The target is molybdopterin adenylyltransferase.

Target sequence: MKAAIFTLNTGLYKAKKDSAAATALKRMLEQVGFEVKASGVLPEDKKVALAVLKRLADTGAVELILTTGATGIRKRDCAPDVVIEVSERLLPGIPEAIRAYNIRYSKKAILDRSAAGIRNHTLMVNLPEGAKSAKESLEYILPELVHVVEMLSL

Starting binder sequence: GVKDRVKALLQEAQDTHDTDPEAPYRIKAELERLLREARDQDVIAAIKLALVMVAASITEGEIPKFKID

Predicted structure:
């Protein structure tokens, strides 16, 4: 099972800095048998993120794409809009589960617009900003993501 | 090896993004040549990943900062 991880964060992108969230997510994916083939930082730019995710899904380079960050209410928070546009079909239960889990700890979770969807044989999932929030959200849903990726390989 | 060459080409695209507007086109062409000759699936996958990033640079004017395995 192959995966890519992208952090949408313009500050890190311009500073050419690594993402602590991406490091944590990579370790979690490797523990369940994913090979993380690419990880990186994208600017908070819908056109850039759309170009990357669509091409990865269309080429079959990976079966799972995780994004972290840019899932809120700001104009530049484009991650959900990218997944919605790229996907052939959405899996609304995934972000619903993430929000239901996170609301237990903070009402700010109601402001999260994360999406999840499928294009070709690639599952794409938005995770919230921050290493802790992204890690805890992924941990909660990871067995179901593995199941989806396995089903898409049939 | 070829995979190391692919990683070097991607790094060059990132390093020259702000200074050489022709570099992405040259690097894309080199990656495409490598893809035509590649037989190893790990090498093919690495070239396809690099092409995604270089193509995004050409079409959107921004290059993702990322690493390939």
């Amino acid at each position: 099972m192959k995966a890519a991880i992208f952090t949408l964060n313009t500050g890190l992108y311009k500073a050419k800095k690594d993402s602590a969230a991406a490091t944590a997510l990579k370790r979690m994916l490797e523990q369940v048998g994913f090979e993380v083939k690419a990880s990186g930082v994208l600017p908070e730019d819908k056109k850039v993120a759309l170009a990357v995710l669509k091409r990865l899904a269309d080429t079959g380079a990976v079966e799972l794409i995780l994004t972290t960050g840019a899932t809120g209410i700001r104009k530049r928070d484009c991650a959900p809009d990218v997944v919605i546009e790229v996907s052939e079909r959405l899996l609304p239960g995934i972000p619903e589960a993430i929000r239901a889990y996170n609301i237990r700890y903070s009402k700010k979770a109601i402001l999260d617009r994360s999406a999840a969807g499928i294009r070709n044989h690639t599952l794409m999932v938005n995770l919230p900003e921050g290493a802790k929030s992204a890690k805890e959200s992924l941990e909660y849903i990871l067995p179901e993501l593995v199941h989806v990726v396995e089903m898409l390989s049939l | 090896g070829v995979k190391d060459r692919v990683k070097a080409l991607l790094q060059e695209a990132q390093d020259t993004h702000d200074t050489d507007p022709e570099a992405p086109y040259r690097i894309k062409a080199e990656l495409e040549r490598l893809l035509r000759e590649a037989r190893d699936q790990d090498v093919i996958a690495a070239i396809k990943l690099a092409l995604v990033m270089v193509a995004a640079s050409i079409t959107e004017g921004e290059i993702p900062k990322f690493k390939i395995d």

All structures here, and all judgments of whether a substitution strengthens, weakens or maintains binding, are computed rather than measured.

The first variant, p.Ile63Arg, is predicted to be highly damaging relative to the starting binder, which serves as the baseline. Binder Ile63 lies in a loop and hydrogen-bonds through its backbone to target Tyr13. With arginine there, the binder cannot be placed reliably on the target. Arginine could offer the same backbone bond, so its long, charged side chain probably suits the loop poorly.

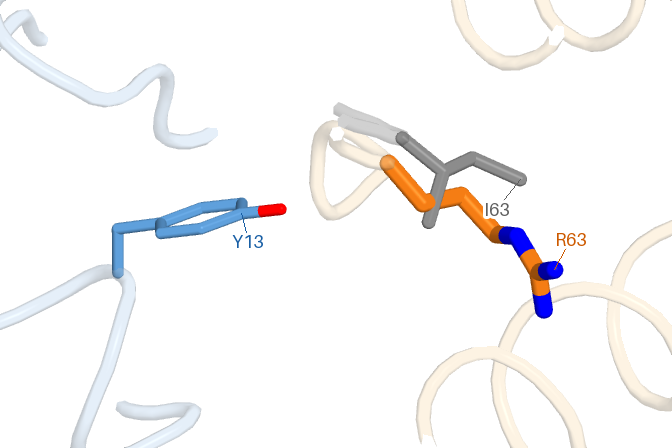
The p.Ile63Arg substitution beside target Tyr13, with the old side chain in gray, the new one in orange and the target in blue. Only one of the repeated predictions is pictured each time, with dashes for its possible hydrogen bonds; the description keeps to bonds found in a majority of the models.

The calculation strongly disfavors p.Glu60Asp. Glu60, in the binder's third helix, rests against target Lys47 and Val48, whereas the aspartate variant yields no dependable model of the complex. The charge is unchanged, which suggests that glutamate's extra methylene group is needed to reach this target helix.

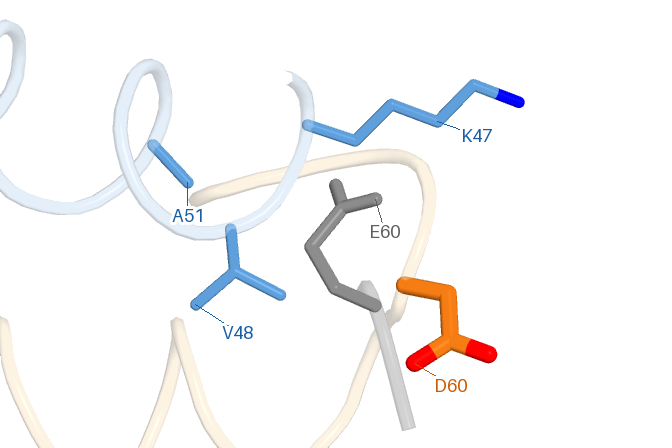
The p.Glu60Asp variant overlaid on the baseline's pose, near target Lys47, Val48 and Ala51.

A large predicted loss follows p.Val52Phe. The binder's Val52, also in the third helix, nestles against the target's Val52, Arg55 and Leu56. Phenylalanine leaves the binding arrangement uncertain, plausibly because its ring is too bulky for a spot where the helices pack closely.

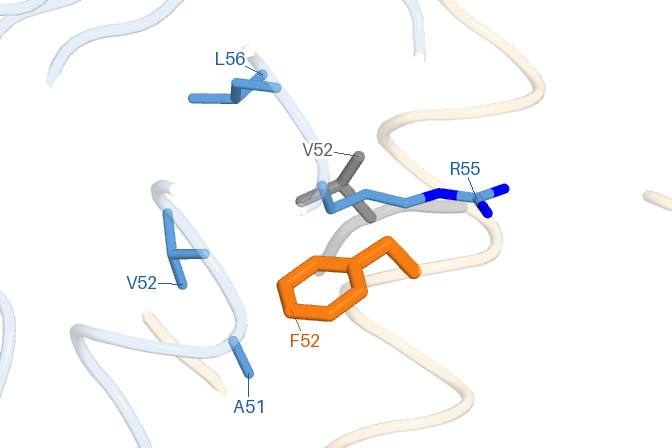
The binder's p.Val52Phe substitution with target Ala51, Val52, Arg55 and Leu56.

The substitution p.Ile63Thr is predicted to be tolerated, and the baseline stays as it is. Threonine preserves the loop's backbone hydrogen bond to target Tyr13. Like isoleucine, and unlike arginine, it is compact, uncharged and branched at the beta carbon, so it may support the same loop shape.

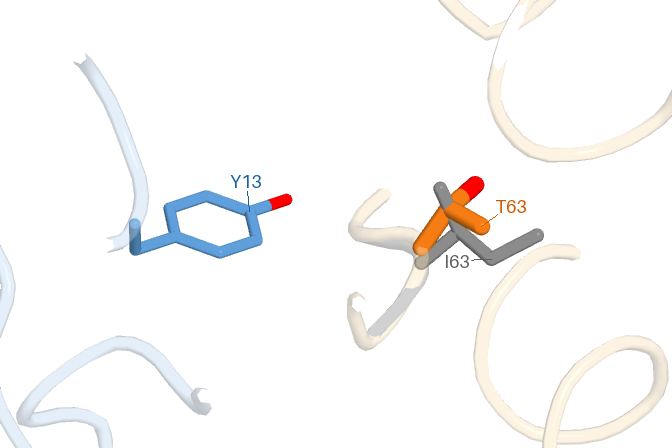
Close-up of p.Ile63Thr next to target Tyr13.

With p.Glu62Lys comes a large predicted gain. In the binder's loop, Glu62 hydrogen-bonds to target Tyr13 and leans on target Val48. Lysine keeps the Val48 contact and trades the hydrogen bond for a salt bridge to target Asp45, while binder Glu60 picks up a contact with target Ala51. Reversing the charge probably turns repulsion near that aspartate into attraction. This variant becomes the baseline.

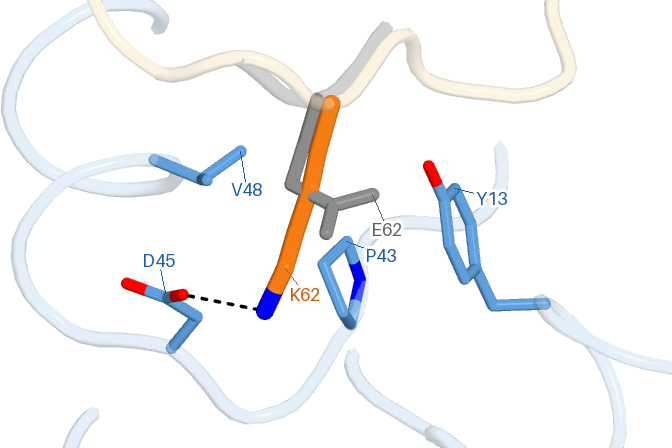
The p.Glu62Lys substitution among target Tyr13, Pro43, Asp45 and Val48.

The variant p.Lys67Leu is heavily disfavored by the calculation. Lys67, on the binder's strand, forms a salt bridge with target Asp18 and pairs its backbone with that of target Ser39. No trustworthy placement emerges with leucine. Its backbone could pair just as well in principle, so losing the charge opposite Asp18 is the likelier problem.

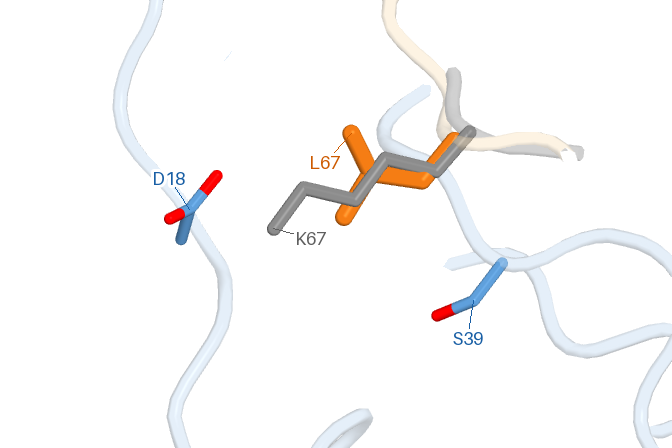
View of p.Lys67Leu with target Asp18 and Ser39.

In the third helix, p.Met53Phe is predicted to be severely damaging. Binder Met53 touches target Phe6 in the baseline, and phenylalanine extends this to target Ala38 and Val52. Elsewhere, however, binder Leu49, Val52 and Glu60 lose their respective contacts with target Ala38, Val52 and Ala51. The rigid ring may prop the helix away from a surface to which flexible methionine can adapt.

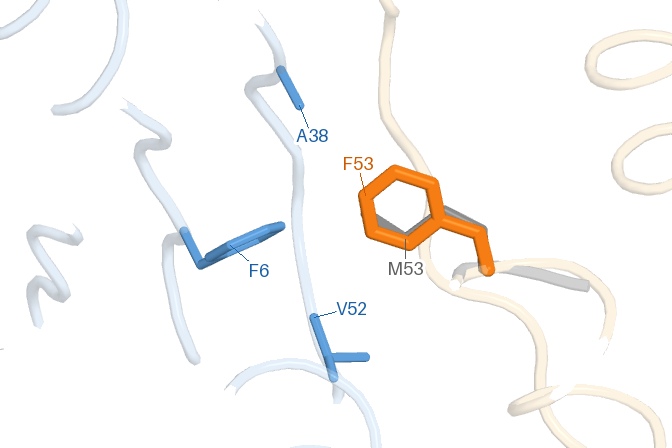
The p.Met53Phe substitution facing target Phe6, Ala38 and Val52.

For p.Leu49Trp, the result is a steep predicted loss. Leu49, a turn earlier on the same binder helix, lies against target Lys37, Ala38 and Ala61. The tryptophan variant has no well-defined bound position, and a reasonable inference is that its indole ring overfills the space that leucine occupies.

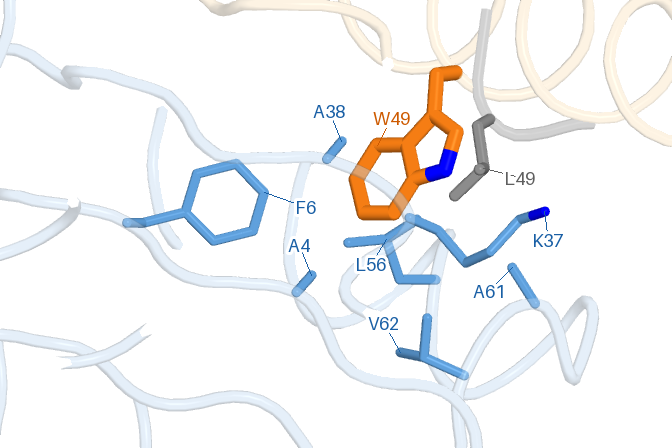
Close-up of p.Leu49Trp with target residues including Phe6, Lys37, Ala38, Leu56 and Ala61.

The calculation favors p.Ala45Asp. Ala45, in the binder's third helix, has no consistent contact with the target, but aspartate forms a salt bridge with target Lys2 and touches target Ala61. Binder Lys48 also gains a hydrogen bond to the backbone of target Thr59, and binder Phe66 meets target Ser39. The new charge pair may anchor this part of the helix. The substitution joins Lys62 in the baseline.

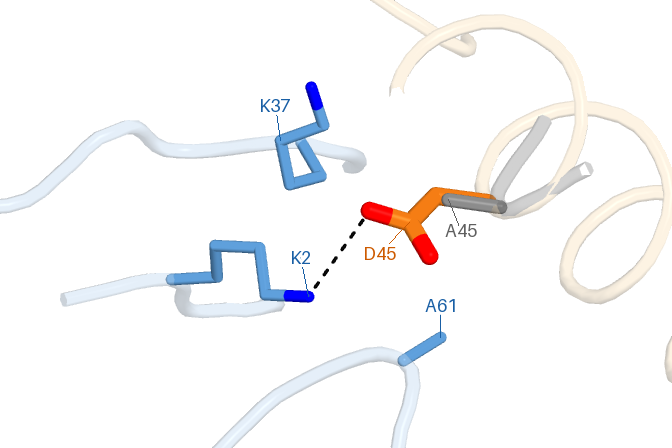
The binder's p.Ala45Asp substitution near target Lys2, Lys37 and Ala61.

On the binder's strand, p.Ile68Trp brings a large predicted loss. Isoleucine only grazes target Lys37 and Ala38, and tryptophan merely brushes Lys37. Binder Leu49 gains a contact with target Leu56, but binder Lys48 loses both its hydrogen bond and its packing with target Thr59, and binder Phe66 parts from target Phe6. The harm seems indirect, perhaps because making room for the ring shifts the binder.

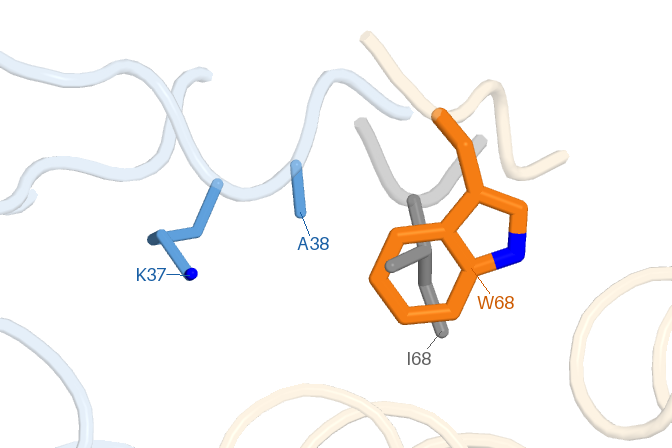
View of p.Ile68Trp alongside target Lys37 and Ala38.

The substitution p.Phe66His is predicted to be very damaging. From the binder's strand, Phe66 covers target Phe6, Ala38 and Ser39, whereas with histidine the complex cannot be modelled with confidence. Histidine is also a flat ring, but its nitrogens need hydrogen-bond partners, which this largely nonpolar patch probably fails to supply.

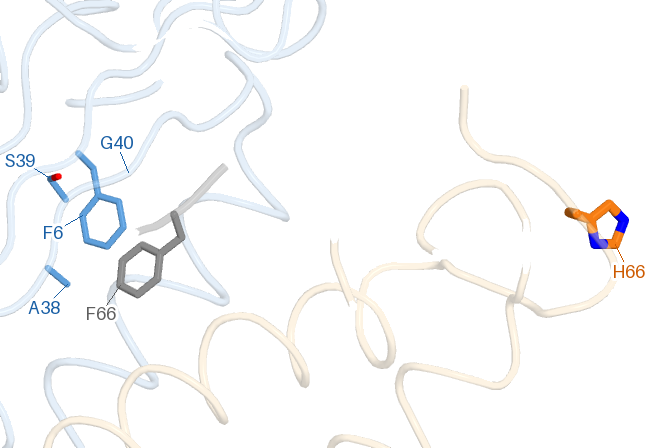
The p.Phe66His variant superimposed on the baseline's pose, with target Phe6, Ala38, Ser39 and Gly40.

Repeated on the baseline that now carries binder Asp45, p.Leu49Trp is again strongly disfavored by the calculation. Leucine here contacts target Lys37 and Ala38, and tryptophan once more leaves the binder without a reliable placement. The nearby salt bridge apparently cannot offset the presumed crowding.

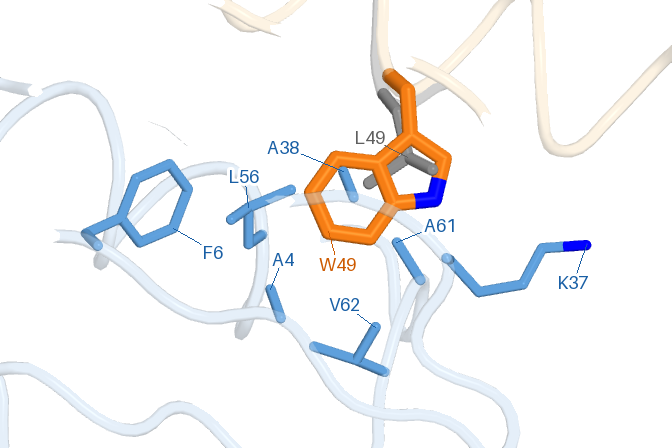
The p.Leu49Trp substitution amid target residues including Ala4, Phe6, Lys37, Ala38 and Val62.

Tried on this same baseline, p.Glu60Asp again gives a large predicted loss, this time with contacts to inspect. Glutamate sits against target Lys47, Val48 and Ala51, while aspartate only skims these residues and target Arg55. A new contact between binder Leu49 and target Leu56 does not compensate. The looser packing supports the idea that side-chain length matters here.

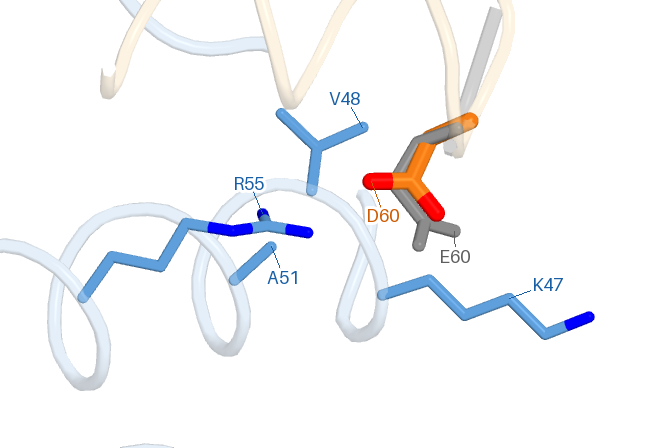
Close-up of p.Glu60Asp with target Lys47, Val48, Ala51 and Arg55.

The loop substitution p.Pro64Ile is predicted to be neutral. Binder Pro64 rests on target Leu42, whereas isoleucine meets target Val48 and Val52. Binder Ala56 gains a contact with target Ala51, but binder Lys62 stops touching target Val48, and binder Lys65 leaves target Lys16 and Lys17. These changes appear to cancel, and the baseline keeps proline.

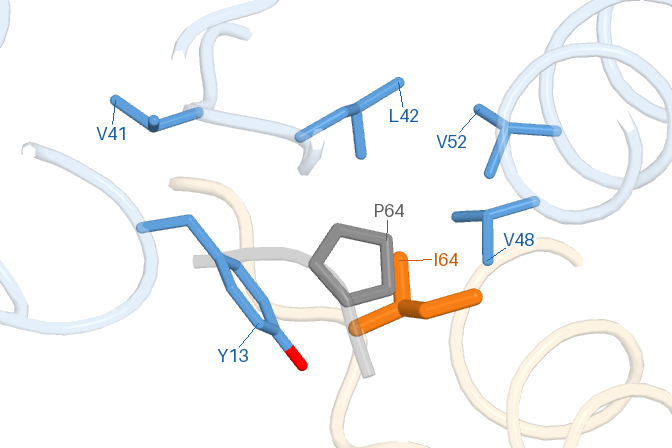
The p.Pro64Ile substitution with target Tyr13, Val41, Leu42, Val48 and Val52.

At the binder's C-terminus, p.Asp69His is predicted to be advantageous. Aspartate forms a salt bridge with target Lys26 and a backbone-to-backbone hydrogen bond with target Lys37. Histidine gives up the salt bridge but keeps the backbone bond, lies against target Lys26, Val36, Lys37 and Ala38, and hydrogen-bonds to target Ser39. Meanwhile, binder Asp45 leaves target Ala61 and gains packing and a salt bridge with target Lys37. The broader fit seems to outweigh the lost charge pair, and His69 enters the baseline.

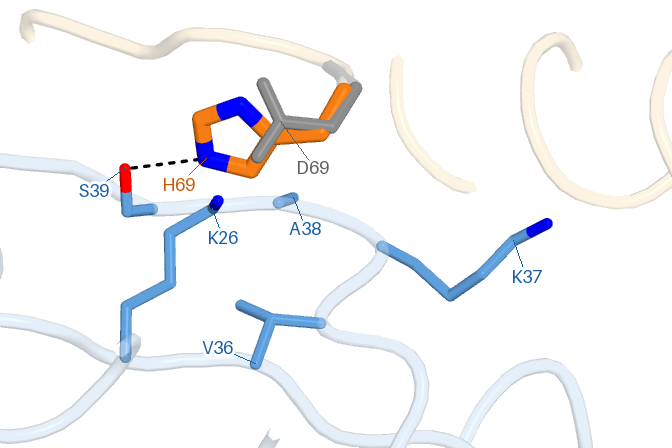
View of p.Asp69His among target Lys26, Val36, Lys37, Ala38 and Ser39.

A predicted gain accompanies p.Phe66Val. Valine retains phenylalanine's contact with target Phe6 and exchanges target Ala38 and Ser39 for Gly40, while neighboring binder Lys65 gains a hydrogen bond to the backbone of target Tyr13. Taken with the histidine result, this suggests that the position needs a nonpolar side chain more than a ring. Valine's general preference for beta strands may also help. It is carried into the baseline.

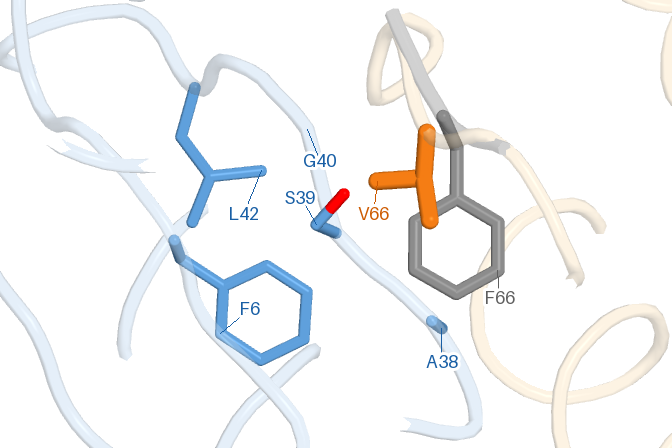
The p.Phe66Val substitution opposite target Phe6, Ala38, Ser39, Gly40 and Leu42.

The calculation neither favors nor disfavors p.Lys48Leu. Lys48, in the binder's third helix, touches target Thr59 and hydrogen-bonds to its backbone. Leucine cannot make that bond, but it contacts both Thr59 and target Ala61. Nonpolar packing may make up for the polar interaction, and lysine remains in the baseline.

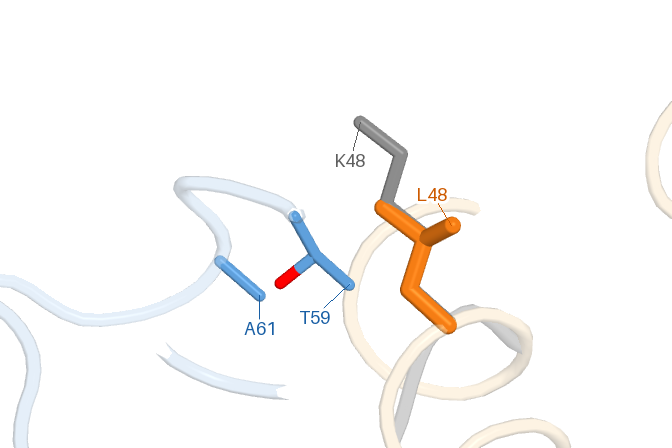
Close-up of p.Lys48Leu beside target Thr59 and Ala61.

The variant p.His69Ile is predicted to be tolerated. Isoleucine keeps the packing against target Lys26, Val36, Lys37 and Ala38 and the backbone bond to Lys37, but lacks the hydrogen bond to target Ser39. Binder Asp45 shifts its packing from target Lys37 to Ala61, and binder Asp42 no longer sits close to the like-charged target Glu35. Covering this surface may therefore matter more than the side-chain hydrogen bond. The baseline retains histidine.

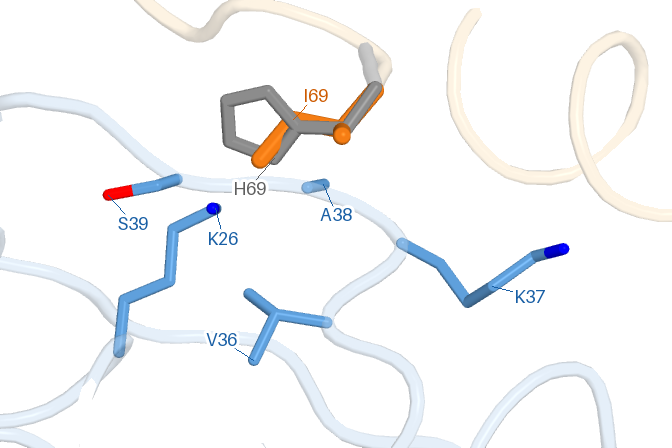
The p.His69Ile substitution with target Lys26, Val36, Lys37, Ala38 and Ser39.

Little predicted change results from p.Lys65Tyr. On the binder's strand, both residues lie against target Tyr13 and Lys16 and pair with the backbone of target Val41. Tyrosine forfeits the hydrogen bond to the Tyr13 backbone, and binder Pro64 loses contact with target Val52, though the close approach of binder Asp42 to target Glu35 also disappears. The preserved pairing and packing probably suffice, and the baseline is unchanged.

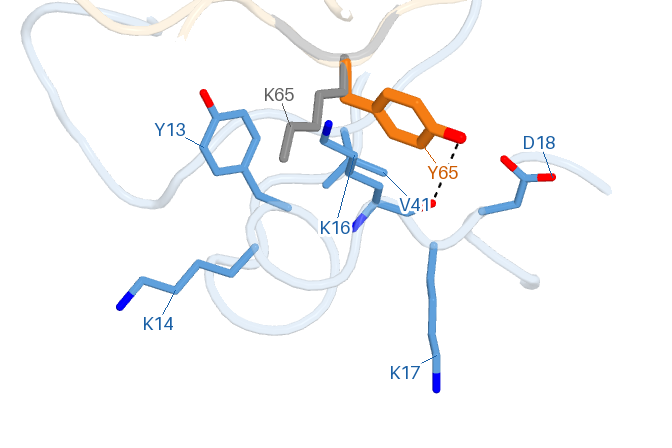
View of p.Lys65Tyr near target Tyr13, Lys14, Lys16, Lys17, Asp18 and Val41.

The best design overall combines p.Ala45Asp, p.Glu62Lys, p.Phe66Val and p.Asp69His. It represents a large predicted gain over the starting binder, and its interface is modelled with confidence.

Final binder sequence: GVKDRVKALLQEAQDTHDTDPEAPYRIKAELERLLREARDQDVIDAIKLALVMVAASITEGKIPKVKIH

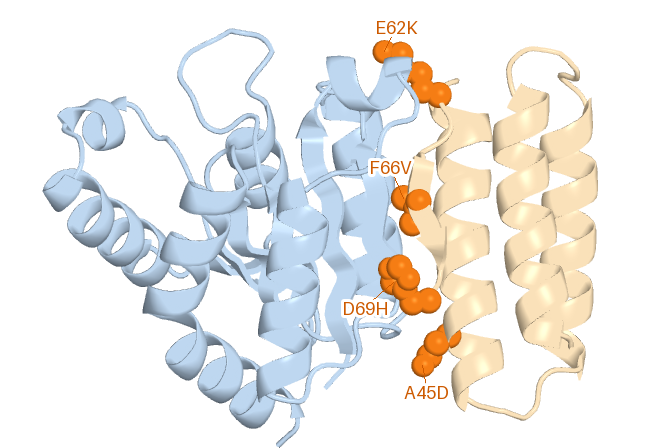
The whole final complex, with the target in pale blue, the binder in pale orange and the side chains that differ from the start as orange spheres.

Against this target, the predictions favor a binder that pairs a strand with the target's Lys37 to Val41 segment and lays a helix against the target helix running from Lys47 to Thr59. Along the binder's strand and terminus, they favor a nonpolar residue at position 66 facing target Phe6, with valine ahead of phenylalanine, and lysine at 67 opposite target Asp18. Position 69 does better with a side chain that covers surface, such as histidine or isoleucine, than with aspartate.

On the binder's helix, the calculation prefers moderately sized nonpolar residues, namely Leu49, Val52 and Met53, together with the full reach of Glu60. Around this core it rewards complementary charges: aspartate at binder position 45 beside target Lys2 and Lys37, and especially lysine at binder position 62 beside the target's own Asp45. There is some latitude at binder positions 48, 63, 64 and 65, where leucine, threonine, isoleucine and tyrosine, respectively, are each predicted to be tolerated.

The predictions argue against bulky aromatic rings at binder positions 49, 52, 53 and 68, even where a ring adds local contacts. They also disfavor shortening Glu60 to aspartate, placing arginine at 63, putting polar histidine at 66 and replacing the charged Lys67 with leucine.